# Reading a minibinder interface on Ribonuclease Y

A methionine, greasy and flexible, sat among the glutamates of a mostly helical patch on archaeal Ribonuclease Y. This patch was the target for an 83-residue minibinder. All structures and binding effects described here were computed, not measured.

Target sequence: MSMIPDPEQCYRLLREAGCSDEVINHCEAVRKVAVRIAKKAHANIQLVEAGALLHDIGRSKTQGIMHGIEGAKIATELGLPLSIVNIIERHLGAGIPIEEAETLGLPPKDYMPITLEEKIVAHADNLIDNDREHPIEIEVEKALKKGHTKHAERLMELHRELSQRCGMDLNDI

Starting binder: NEPKRRRIRFIKRILEDHRKDADVLKLVLFLLQSLAAALAPDEHIEMKMIIEVANMILSYMKENGDKDKKFKSETEALIKQLS

Modelled complex:
């Protein structure tokens, strides 16, 4: 039986994993946005808050695309709930479908956010650059400059879906 | 409503900036279709803005020599739907 850690426990876990101050500051910025979205969307606030704080724990091991999988491994080893493990594993961009995973160097698995809480954490991350909020257009333009049109599509659709649930454009959250 | 208009203006800018990229033209149509499905019956300004951008897709297809008849027909169908 696993409990959802509170914020102080989450910060302790990040520090014990070896996350830098920069990673921790990023996770705090994502937490703030994610909690605001969760309140408007009537999501599980406790789960979203912990998931957002812990989403980048894998950056203690790697700075590359594998940090989601590494973070999920760390969360599993710590005995955290599967709901948090899944938030961490599925948080990159707007998700990575199995068709794209191998090309990106990931194990062949689906990394799409499924639950409302998973979607909220992934997208809150998209609205943060380091420790500052930015509009989703910044991320969409980055994807398009790299030729990642499907990624851009998923970003716009996740933004639309969550904005609709919140009754407002999330650029204004 | 202003958030929808802001979104259409951003989509228009994407199209203008990537006018030669067929994948981007298809993305733009998809985004316009999604917005159109969410419009209230009285959002006439937004309807006209979507029609404008969809016509830009057709214009750029012609400029590019794009011969994808299915994509052209889908774009024309959106214009007809909102007209």

In the starting model, the binder's first helix made salt bridges through R6, R7 and R13 and added packing through F10, I14 and H18. Its second helix laid D23, L27, F30 and L31 against the target, with L31 meeting that methionine, M156.

Each step was compared with the running best, initially the starting binder. Residues numbered above 100 belong to the target, and the rest to the binder.

## Step 1: L27K

L27K sharply decreased predicted affinity. The leucine, on helix 2, had rested against target T149 and E153, and the lysine variant could not be placed reliably. Despite the nearby glutamate, a charge probably made a poor replacement for nonpolar packing.

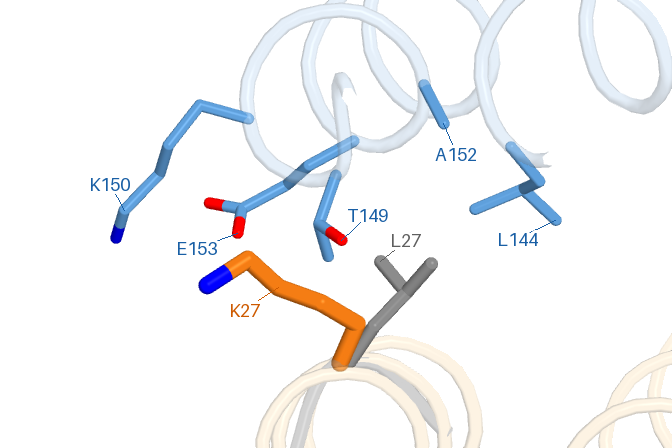
L27K overlaid on the earlier pose, with the old side chain gray, the new one orange and target residues, including T149 and E153, blue. Dashes in these pictures mark polar contacts in a single prediction; the discussion ignores those that don't recur across predictions.

## Step 2: L27I and L31K

Together, L27I and L31K caused a large decrease in predicted affinity. These helix 2 leucines had covered target T149, E153 and M156, and no dependable pose emerged without them. Lysine beside the nonpolar M156 was a plausible culprit, but its effect could not be separated from the isoleucine's.

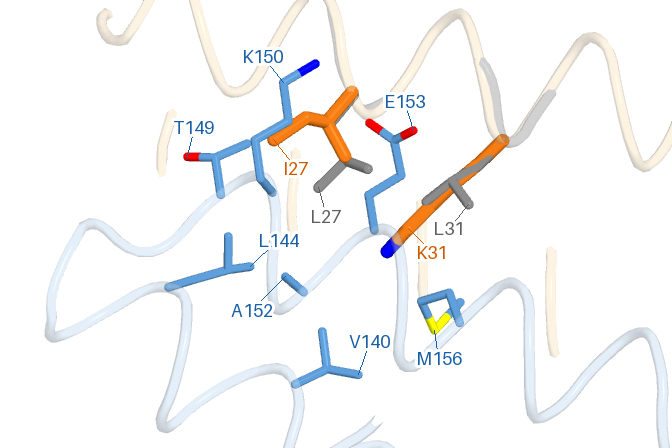
L27I and L31K on the earlier pose, near target T149, E153 and M156.

## Step 3: P3K and R6K

Predicted affinity decreased with P3K and R6K in helix 1. P3 had only grazed target D169, whereas R6 had formed salt bridges with D169 and D172. The variant's placement was uncertain. Lysine may have bridged the aspartates less well than arginine's broad tip, though either substitution could have been responsible.

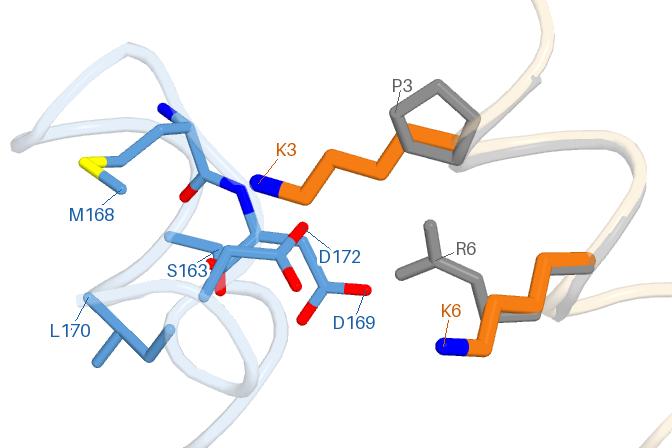
P3K and R6K on the earlier pose, near target D169 and D172.

## Step 4: R13N

R13N decreased predicted affinity. This helix 1 arginine had paired with target E141, a salt bridge that neutral asparagine cannot make. That loss offered a likely explanation, although the new contacts were unresolved.

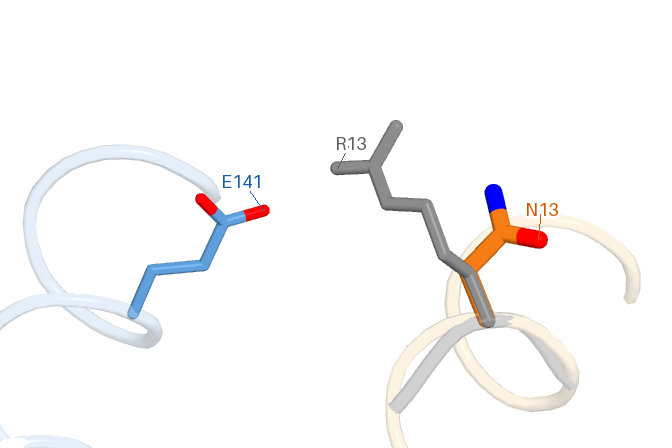
R13N on the earlier pose, beside target E141.

## Step 5: R6N

With R6N, predicted affinity decreased steeply. Asparagine lacked the charge and reach that had linked R6 to target D169 and D172, and the binder found no convincing pose. The starting arrangement apparently leaned on this link.

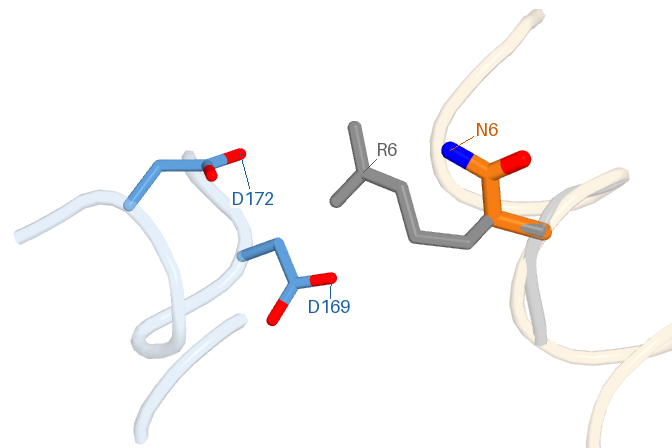
R6N on the earlier pose, with target D169 and D172.

## Step 6: V24Y

V24Y brought a large decrease in predicted affinity. The helix 2 valine had only brushed target L144 and T149. Tyrosine's ring may have been too bulky for the space, but no trustworthy pose was available to confirm a clash.

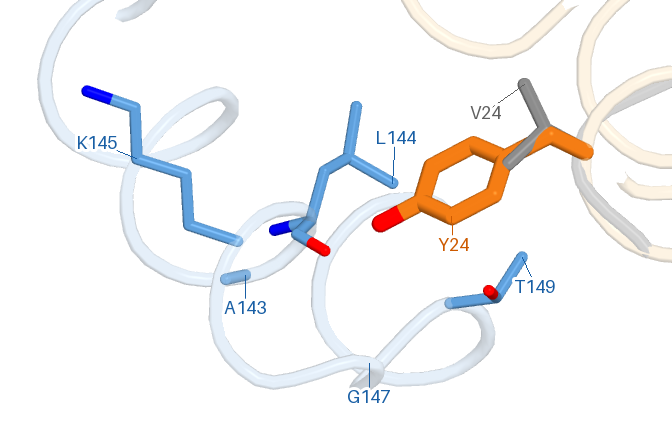
V24Y on the earlier pose, near target L144 and T149.

## Step 7: D23N

Predicted affinity decreased after D23N. The helix 2 aspartate had lain against target T149. Asparagine kept its size while removing its charge, and left the binder's position unclear. The contacts did not explain this result.

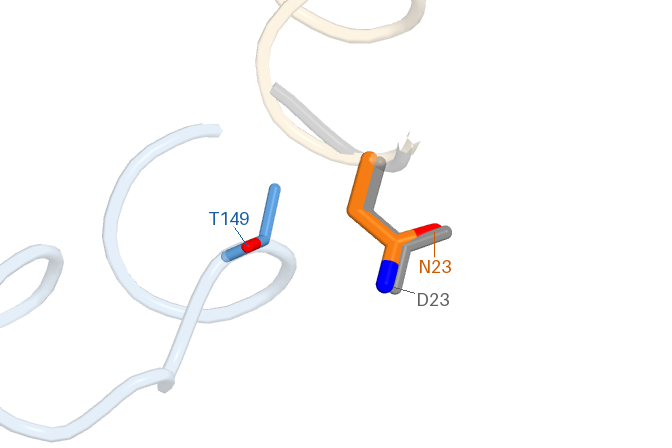
D23N on the earlier pose, beside target T149.

## Step 8: R13S

R13S led to a decrease in predicted affinity. Like asparagine, serine could not replace the salt bridge to target E141, and it gave no reliable pose. Both variants suggested that this charge pair mattered in the starting interface.

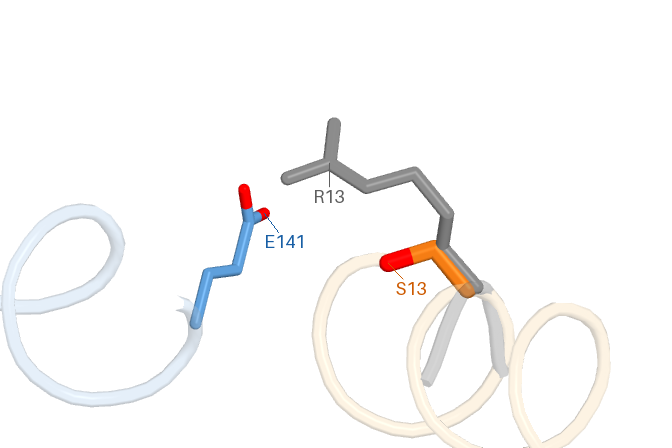
R13S on the earlier pose, beside target E141.

## Step 9: S34H and L35N

S34H and L35N, both in helix 2, greatly increased predicted affinity, and this variant became the running best. S34 had skimmed target E157 and R160, whereas the larger histidine nestled against M156, H159 and D169 and hydrogen-bonded to D169. L35 had lacked a steady partner, while asparagine hydrogen-bonded to target E137.

Contacts shifted elsewhere too. Binder R7, F10 and I11 gained packing against P135, I138 and E137, respectively. R7 lost its bridge to D169, I14 left L144, and D23 left T149. The new hydrogen bonds plausibly helped seat the binder, but neither substitution could be credited alone.

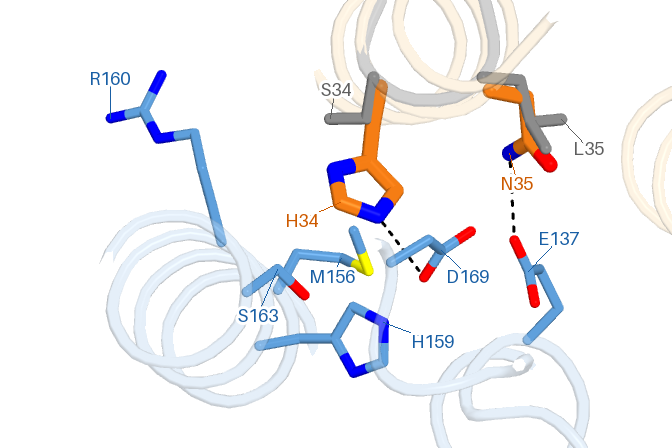
S34H and L35N, with the old binder overlaid on the new pose, near target E137, M156, H159 and D169.

## Step 10: V24R

V24R decreased predicted affinity sharply. By now the valine sat against target L144, and the arginine variant could not be positioned with confidence. Taken with tyrosine, this suggested that the spot had little room for large side chains.

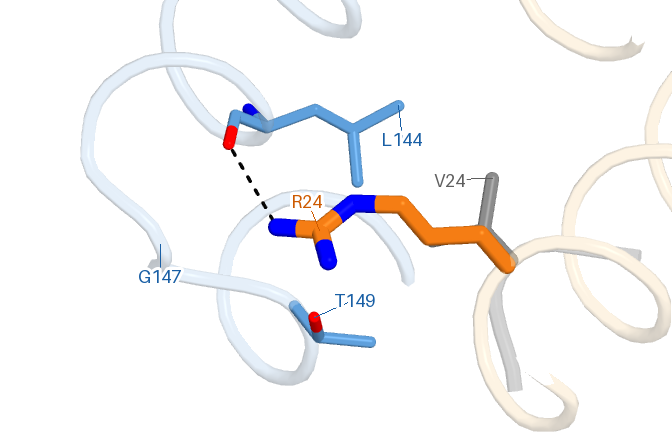
V24R near target L144, G147 and T149.

## Step 11: L31M

A large increase in predicted affinity followed L31M, which joined the running best. Leucine had contacted target M156, and methionine kept that contact while extending to V140 and E137. Its longer, unbranched chain probably fitted the surface better, without the charge that lysine had brought.

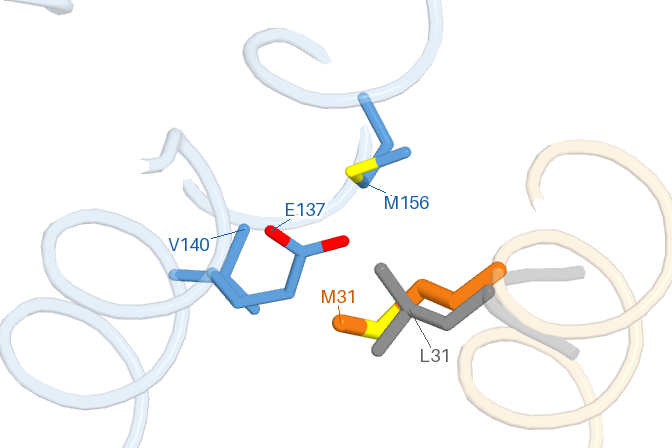
L31M with target E137, V140 and M156.

## Step 12: R13D

R13D left predicted affinity about the same and was not kept. In this running best, R13 had only a glancing contact with target E141. Aspartate made no steady contact, and binder M31 lost touch with E137. Position 13 seemed to matter less once its salt bridge had loosened, which would explain why even a charge reversal was tolerated.

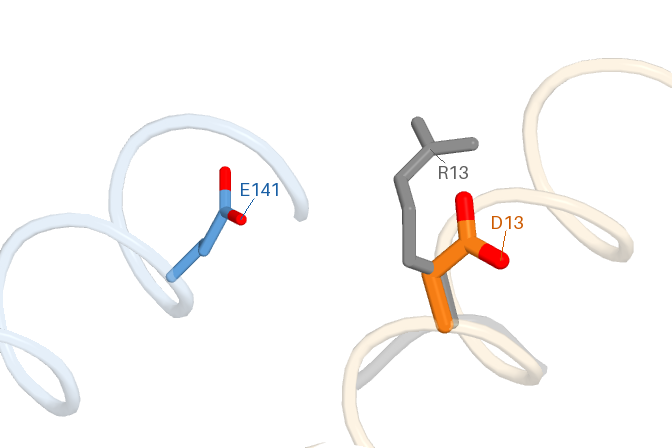
R13D beside target E141.

## Step 13: F30M

Predicted affinity was essentially unchanged by F30M, so phenylalanine stayed. Both side chains reached from helix 2 to target M156, E157 and R160, and binder H34 gained contact with R160. An aromatic ring appeared unnecessary for this packing.

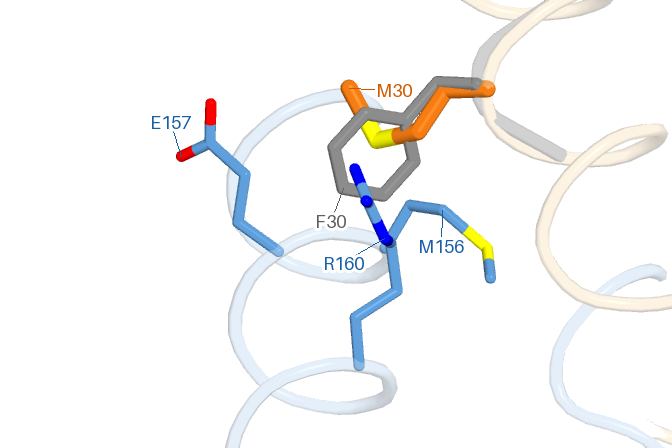
F30M with target M156, E157 and R160.

## Step 14: R7K

R7K produced a steep decrease in predicted affinity. The helix 1 arginine had lain along target P135, E137 and N171 and formed a salt bridge with D172. Lysine paired with D169 instead. Meanwhile, binder M31 lost E137 and V140, and N35 lost its hydrogen bond. Arginine's shape, beyond its charge, probably helped align both helices on the target.

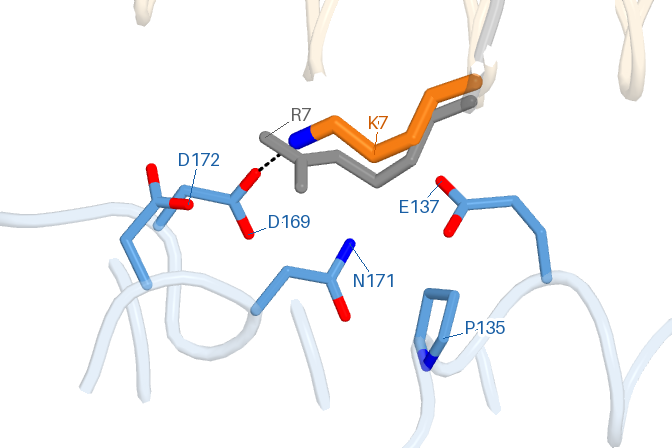
R7K among target P135, E137, D169, N171 and D172.

## Step 15: F10I

F10I increased predicted affinity and was carried forward. In helix 1, isoleucine kept the ring's contacts with target E137 and I138 but gave up E141. Binder R6 now met P135 and R7 hydrogen-bonded to the backbone of N171, while F30 lost E157. The smaller hydrophobic side chain may have let the helix settle more snugly.

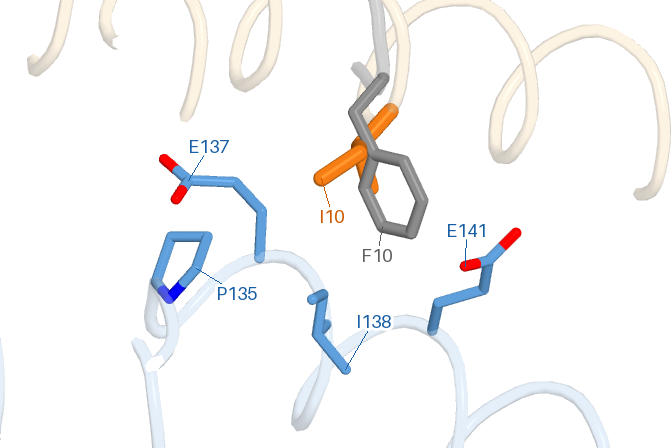
F10I near target P135, E137, I138 and E141.

## Step 16: N35S

With N35S, predicted affinity held roughly level, and the running best kept asparagine. The shorter serine traded the hydrogen bond to target E137 for a faint contact. Binder R7 lost a salt bridge to D169 and its bond to the N171 backbone, while F30 regained E157. The hydrogen bond from position 35 therefore looked dispensable in this setting.

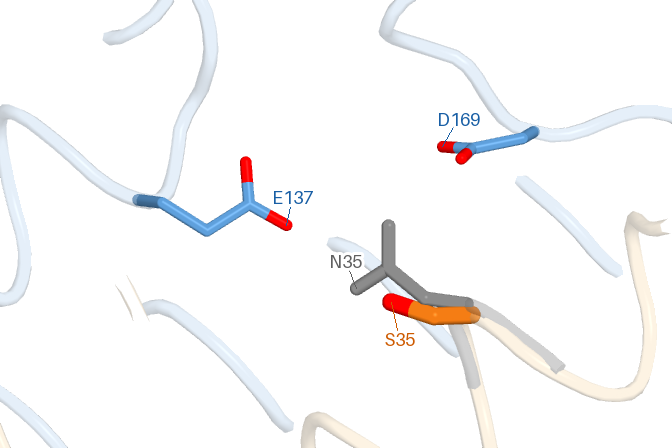
N35S with target E137 and D169.

## What the predictions favored

The best design overall combined F10I, L31M, S34H and L35N. It had a confidently modelled interface and far higher predicted affinity than the start.

Final binder: NEPKRRRIRIIKRILEDHRKDADVLKLVLFMLQHNAAALAPDEHIEMKMIIEVANMILSYMKENGDKDKKFKSETEALIKQLS

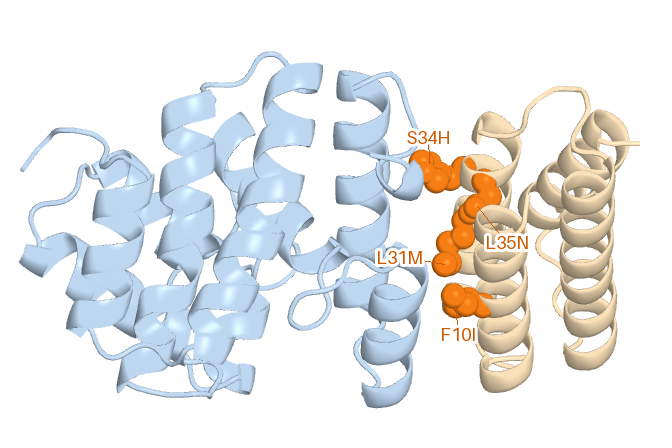
The final complex, with the target pale blue, the binder pale orange and the side chains changed from the start as orange spheres.

On binder helix 1, the predictions favored arginine at position 7, facing target D169, N171 and D172, and a compact hydrophobic residue at 10, against E137 and I138. Arginines at 6 and 13 mattered in the starting interface, although 13 later became tolerant.

On helix 2, they favored nonpolar side chains over target V140, L144 and M156: a small valine at 24, leucine at 27, phenylalanine or methionine at 30, and methionine at 31. Beside these, the preferred pairing was histidine at 34, hydrogen-bonded to D169, with a small polar residue at 35.

The substitutions to avoid were bulky residues at 24, lysine at 27 and possibly 31, and asparagine at 6. Even on this acidic surface, positive charge alone did not preserve predicted affinity, and lysine was a poor stand-in for arginine at 7.